The target was an HPt domain-containing protein from Noviherbaspirillum autotrophicum.

Target sequence: MREDSAPALGADAGACAEELDVVRGMFGAAFAELATLYRNDGMPRIESLRHAGAARDCAHVAKIAHALGGSSISIGASGLALLCKELELCAKAGELGDFGTRLAAIETEYGRISRKLQAMLQADTIDNGMTFKQQG

Starting nanobody, numbered sequentially along the chain: EVQLVESGGGLVQPGGSLRLSCAASDYTSSTVGSGWYRQAPGKGREFVAAITSTGPTFYADSVKGRFTISRDNSKNTVYLQMNSLRAEDTAVYYCAALTYLIVLKIYWGQGTQVTVSS

Backbone model:
Amino acid sequence: MREDSAPALGADAGACAEELDVVRGMFGAAFAELATLYRNDGMPRIESLRHAGAARDCAHVAKIAHALGGSSISIGASGLALLCKELELCAKAGELGDFGTRLAAIETEYGRISRKLQAMLQADTIDNGMTFKQQG
Amino acid sequence: EVQLVESGGGLVQPGGSLRLSCAASDYTSSTVGSGWYRQAPGKGREFVAAITSTGPTFYADSVKGRFTISRDNSKNTVYLQMNSLRAEDTAVYYCAALTYLIVLKIYWGQGTQVTVSS
Repeated sequence: MREDSAPALGADAGACAEELDVVRGMFGAAFAELATLYRNDGMPRIESLRHAGAARDCAHVAKIAHALGGSSISIGASGLALLCKELELCAKAGELGDFGTRLAAIETEYGRISRKLQAMLQADTIDNGMTFKQQG
Repeated sequence: EVQLVESGGGLVQPGGSLRLSCAASDYTSSTVGSGWYRQAPGKGREFVAAITSTGPTFYADSVKGRFTISRDNSKNTVYLQMNSLRAEDTAVYYCAALTYLIVLKIYWGQGTQVTVSS
């Protein structure tokens, strides 16, 4: 089940948490460095995206969306990467009529990913107990 | 569907070098990250090195300065150059590729044995 209707912003809508874990498993100890790089780069890119969209600069919107999408897929944030890809395609077509809605969705999802990454990094430094319990 | 084939493992003396190769069916269009892992007998799988499609490389502390990961997209191949090998580098080395076509998925190779022994 699922279940009941929750707000349509669900963190489980795109299997995001599982995909972050896949990338964490791939990068091991280096995941913290990758996640930190992602978080440090993301907000400036979102601000640049806001400015480019306000200026109706389709070429610049497309470039920024492409860059944010690429880094998002590399960290395992495929839902965010899809949002960025959709914006990139619209911008390449010269169509920014729904830019505000698309930017808001990107900002919301980036915030969710950033908080999940922060929580994953903190759990790595503190919590060994639950995985140790799993010795079956 | 991505298939990964590792090669280049073998027996080498301490201080020696080996170059592992991982050939894939498609590193250039859907691959967003590639990496190497190793597993010694009786131990868990350990991260060794990774390279993202956007360029950054990452290494485990135990191999920094000795191992180098690289990618040749024209050959769909990822390499691990291993220099200054030590006995503790003995393990089965696995290649992995992180792909995104419809979903994000990681593919693993079958592994290649590296044995560092005097």

All structures and effects described here were computed, and none was measured in an experiment.

## Step 1

V32→P + A50→E + L104→R sharply reduced predicted binding. The original residues had met the target's I73 (from CDR1), F27 (from CDR2), and E19 and G76 (from CDR3), whereas the variant could not be placed reliably. A charge beside an aromatic ring or a proline-constrained loop may have been costly, but the three effects could not be separated.

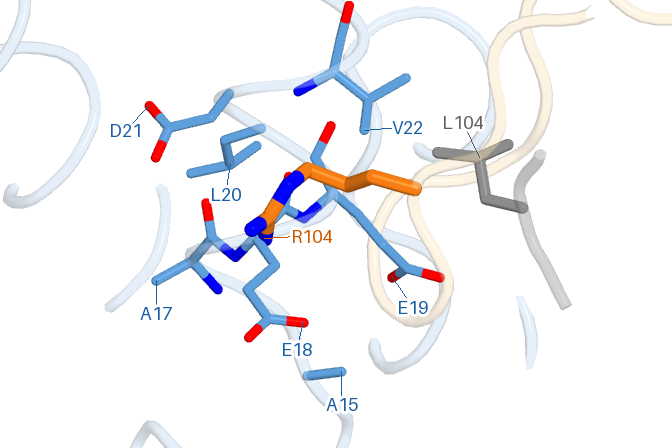
L104→R near target E18, E19 and V22, overlaid on the earlier pose, with the old side chain gray, the new one orange and target residues blue. The close-ups each come from a single predicted structure, whose polar contacts are dashed; the text counts only contacts that most of the models share.

## Step 2

With Y100→I, predicted binding was reduced. The CDR3 tyrosine had rested against the target's I73 and S78, and isoleucine left the pose uncertain. Hydrophobicity alone seemed insufficient here, perhaps because a short, branched side chain could not cover the same surface as a ring.

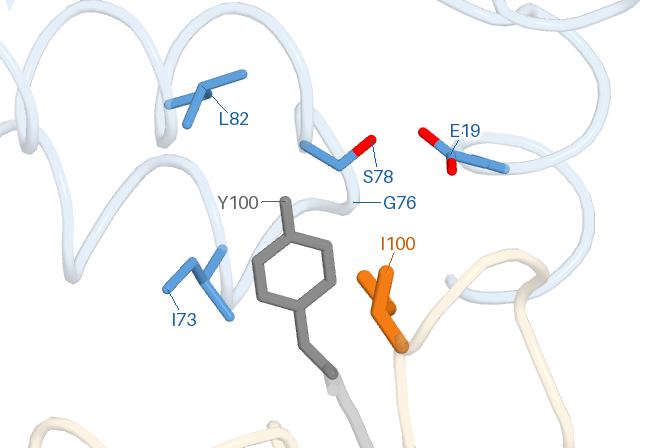
Y100→I with target I73, G76 and S78.

## Step 3

I106→T left predicted binding essentially unchanged. The smaller, more polar threonine gave up this CDR3 position's contacts with target V22 and M26, while the binder's L104 picked up V22, possibly compensating. The starting design remained the running best.

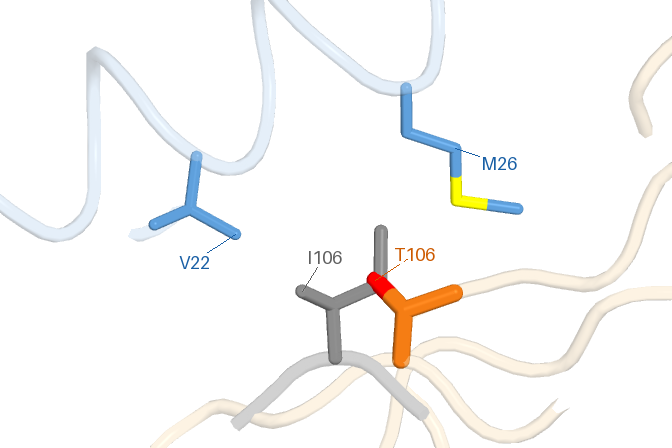
I106→T beside target V22 and M26.

## Step 4

Predicted binding fell steeply with S34→L + F58→M. S34 in CDR1 had only grazed target M26, but F58 in CDR2 had spanned target F27, A30, E33 and L34. No dependable pose remained. Losing that broad aromatic contact was a plausible cause, as was crowding by the new leucine.

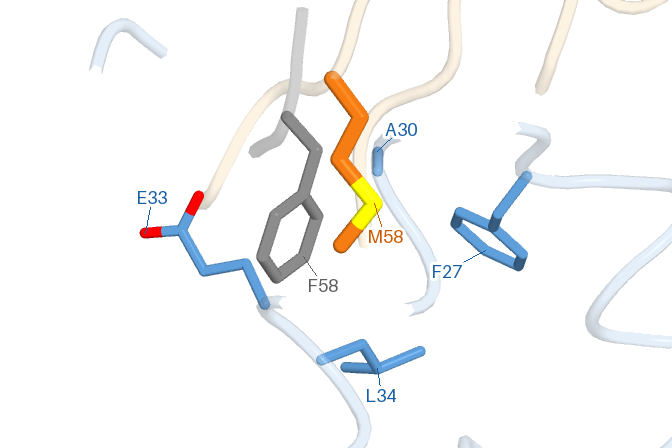
F58→M with target F27, A30, E33 and L34.

## Step 5

V32→M + G35→Y, both in CDR1, improved predicted binding and became the running best. Methionine kept valine's contact with target I73. Glycine had scarcely reached target M26, whereas tyrosine lay against both M26 and F27, hydrophobic partners well suited to a ring. The pose shifted, separating binder F58 from target A30 and binder L98 from target M26. The tyrosine looked the likelier contributor, though it was not tried alone.

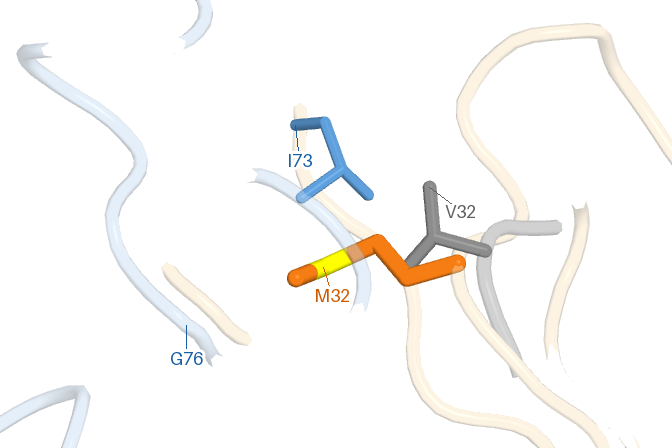
V32→M near target I73 and G76, with the old binder superimposed on the new pose.

## Step 6

Predicted binding held about level with T52→I + P56→Y + F58→I. The pose moved and binder T54 lost target G70, yet each new CDR2 residue kept its predecessor's partners on the target: S74 for position 52, L37 for 56, and F27, E33 and L34 for 58. In this combination, at least, position 58 did not need a ring. The substitutions were not kept.

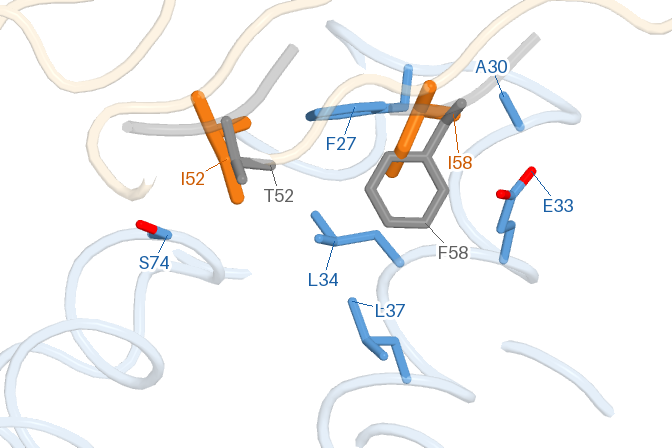
F58→I and T52→I with target F27, E33, L34 and S74.

## Step 7

S53→K made no appreciable difference to predicted binding and was set aside. The CDR2 serine had brushed target G70, I73 and S74, and the lysine formed a hydrogen bond to S74. That bond came from the binder's backbone, so the added charge had no evident partner.

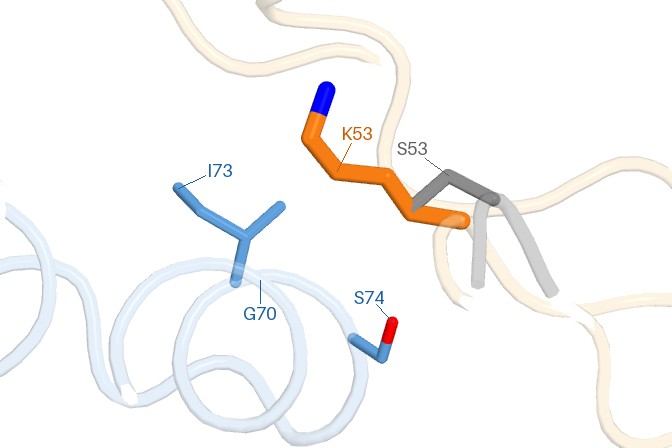
S53→K near target G70, I73 and S74.

## Step 8

After L104→Y, predicted binding improved. Leucine had contacted target E19 and V22. Tyrosine kept E19, exchanged V22 for G76 and made a hydrogen bond to the backbone of target I73. Because glycine has no side chain, a ring can approach it closely, and the hydroxyl probably helped fix this CDR3 residue in place. The substitution joined the running best.

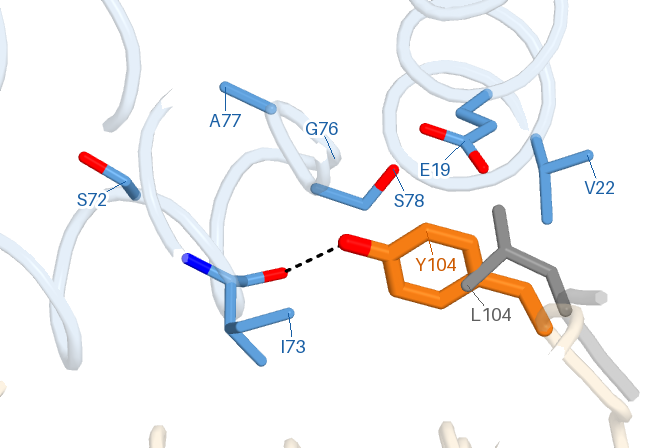
L104→Y among target E19, V22, I73 and G76.

## Step 9

L98→Y reduced predicted binding. In CDR3, leucine had only skimmed target V22 and V23, and tyrosine made fuller contact with V23. However, binder Y100 lost target S78, and binder Y104 lost both target G76 and its hydrogen bond to I73. The larger side chain apparently gained its contact by displacing more useful neighbors.

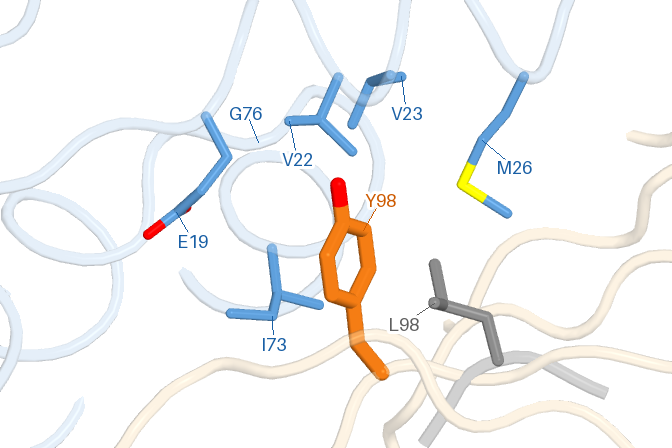
L98→Y with target V22, V23, I73 and G76.

## Step 10

G33→A improved predicted binding and was carried forward. This CDR1 glycine had made no consistent contact, while alanine reached target F27, as binder T52 now did too. A salt bridge between binder K64 and target E33 disappeared. The methyl group may have filled a small gap beside F27 or steadied the loop.

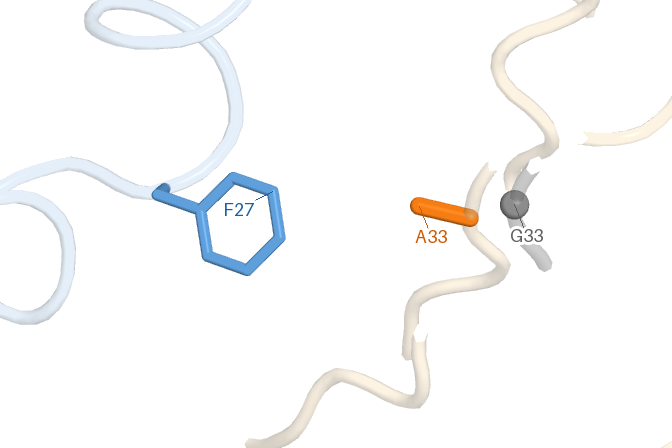
G33→A next to target F27.

## Step 11

Y35→D + S53→P greatly reduced predicted binding, and no credible pose was found. Binder Y35 had covered target M26 and F27, while binder S53 had only a glancing contact with target S74. Putting a carboxylate against hydrophobic residues was the more obvious liability, although proline could also have distorted CDR2.

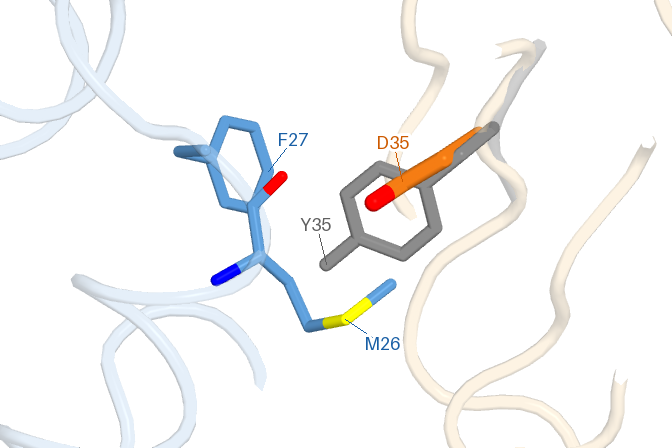
Y35→D near target M26 and F27, with the variant overlaid on the earlier pose.

## Step 12

Y104→H caused a large reduction in predicted binding. Histidine retained target E19 but lost G76 and the hydrogen bond to I73. Binder A33 and T52 also parted from target F27, though binder K64 regained its salt bridge with target E33. The shorter, more polar ring presumably could not stand in for tyrosine's reach and hydroxyl.

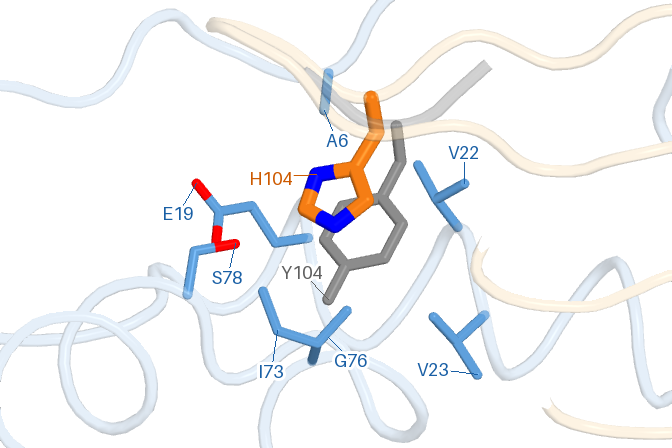
Y104→H with target E19, I73 and G76.

## Step 13

With F58→L + Y100→P + Y104→H, predicted binding dropped heavily and the pose became unreliable. The three aromatic residues had served target F27, E33 and L34 on one side, and E19, I73, G76 and S78 on the other. Histidine had already been damaging alone, so the cost of the other two substitutions remained unclear.

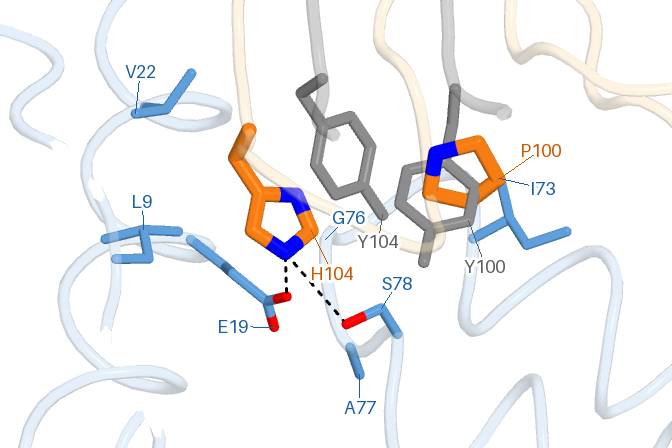
Y104→H and Y100→P near target E19, I73, G76 and S78.

## Step 14

S53→E + Y104→N also left predicted binding much reduced. Glutamate found a hydrogen bond to target H66, but asparagine merely grazed target E18, E19 and V22, losing tyrosine's hold on G76 and I73. In the shifted pose, binder A33 and T52 left target F27, and binder Y100 left target S78. The new polar contact evidently did not offset these losses.

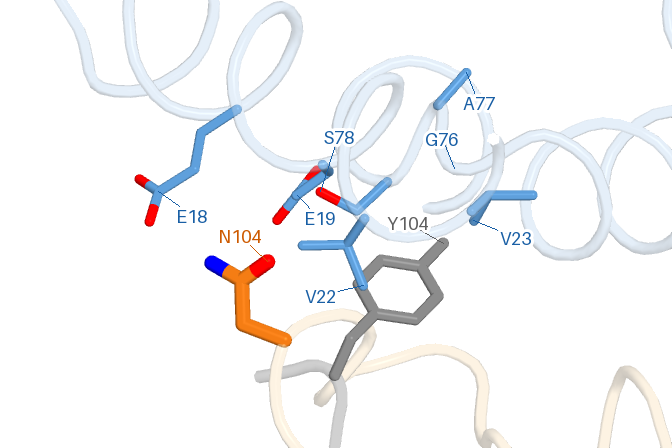
Y104→N with target E18, E19, V22 and G76.

## Step 15

Predicted binding was reduced by L98→S. Leucine's faint contacts with target V22 and V23 vanished, which seemed too little to explain the result. Since both a larger and a smaller polar-tipped residue had fared worse, leucine may have been the right size to support the surrounding CDR3 residues.

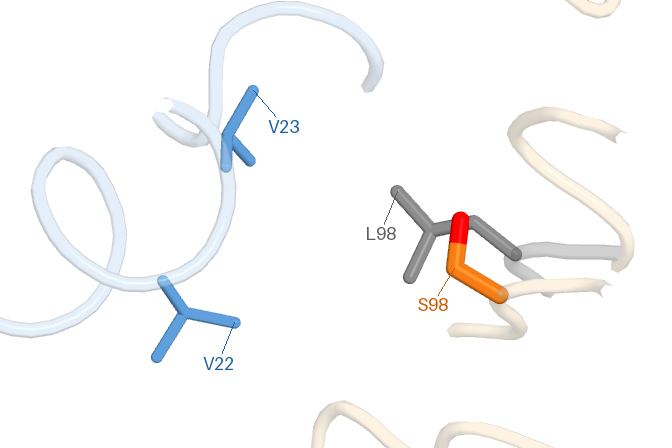
L98→S beside target V22 and V23.

## Step 16

M32→V + T52→L + P56→T improved predicted binding, giving a new running best. The restored valine touched target S74 as well as I73. Leucine kept target F27 but released S74, and threonine loosened the contact with target L37. Binder A33 lost target F27, and binder T54 lost target G70. Leucine may have suited the phenyl ring better than threonine had, but the contacts did not clearly explain the gain or single out one substitution.

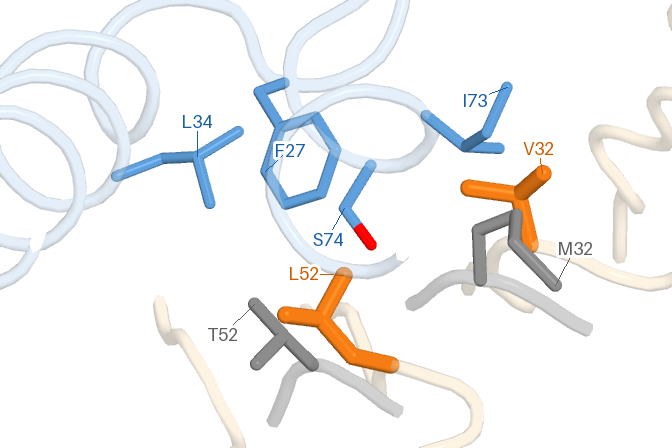
T52→L and M32→V with target F27, L34, I73 and S74.

## Step 17

Y35→H + Y104→L reduced predicted binding substantially. Histidine still met target M26 and F27, but leucine held only target E19, without G76 or the bond to I73. In the binder's framework, Y37 lost its hydrogen bond to the backbone of target G25, and W108 lost target M26. Reversing the gain of step 8 probably accounted for part of the decline.

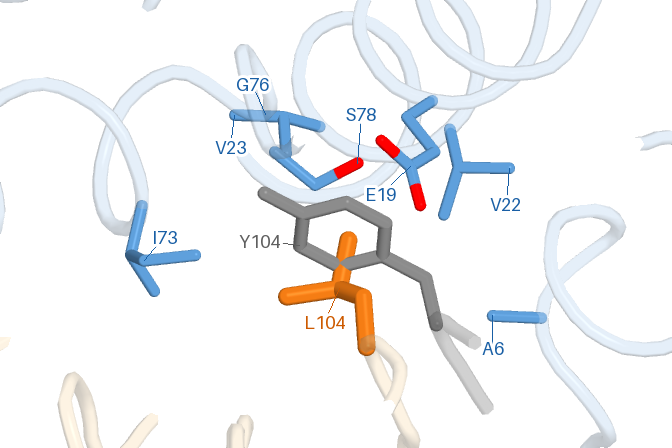
Y104→L with target E19, I73 and G76.

## Step 18

Predicted binding was far lower with A33→L + Y104→V + K105→S. Leucine pressed more fully on target F27, valine touched only target I73, and position 105 stayed out of steady contact. The pose shifted, pairing binder L52, K64 and Y100 with target L34, E33 and the A81 backbone, respectively. Meanwhile binder V32 lost target S74, Y35 lost F27, and Y37 lost its bond to G25. Both added bulk at 33 and the missing tyrosine could have contributed.

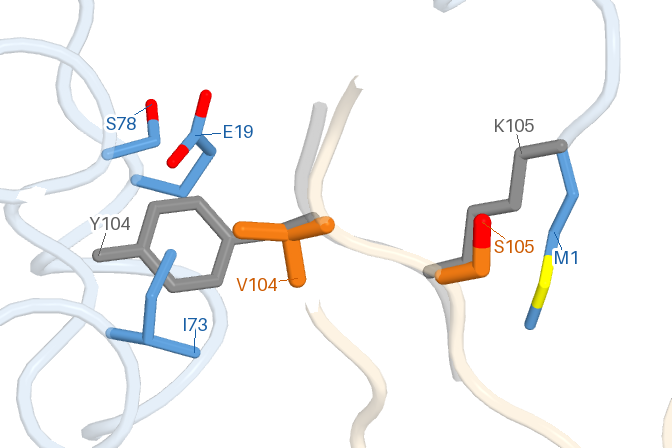
Y104→V and K105→S near target E19, I73 and S78, with the old binder superimposed on the new pose.

## What the predictions favor

The best design overall came from step 16. It carried G33→A + G35→Y + T52→L + P56→T + L104→Y, with a confidently modelled interface and predicted binding far above that of the start.

Final sequence: EVQLVESGGGLVQPGGSLRLSCAASDYTSSTVASYWYRQAPGKGREFVAAILSTGTTFYADSVKGRFTISRDNSKNTVYLQMNSLRAEDTAVYYCAALTYLIVYKIYWGQGTQVTVSS

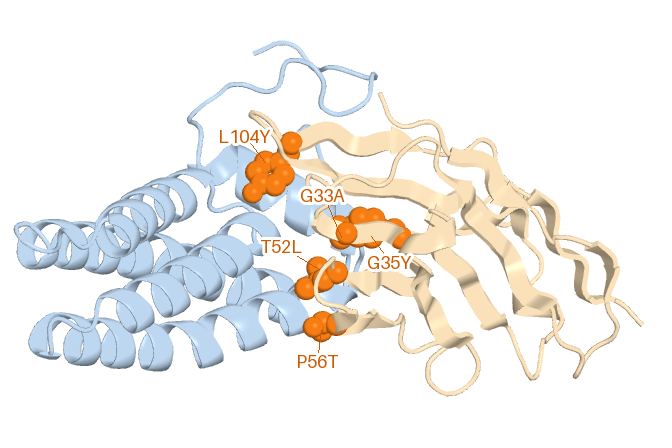
The final complex, with the target pale blue, the binder pale orange and side chains that differ from the start shown as orange spheres.

The predictions favored enclosing the target's M26 and F27 with aromatic and aliphatic side chains. Binder Y35 met both, F47, A50, L52 and F58 surrounded F27, and Y37, I106 and W108 lined M26, with Y37 also hydrogen bonding to the target backbone. Around target I73, G76 and S78, they favored valine at binder position 32 and tyrosines at 100 and 104, the latter supplying another bond to the backbone. Alanine at 33 and leucine at 98 were preferred despite little direct contact, while 53 and 106 tolerated some change.

The clearest things to avoid were replacing either CDR3 tyrosine with a shorter residue and making position 98 much larger or smaller. Charges facing the hydrophobic patch and new loop prolines also looked unfavorable, although they were only tried alongside other substitutions.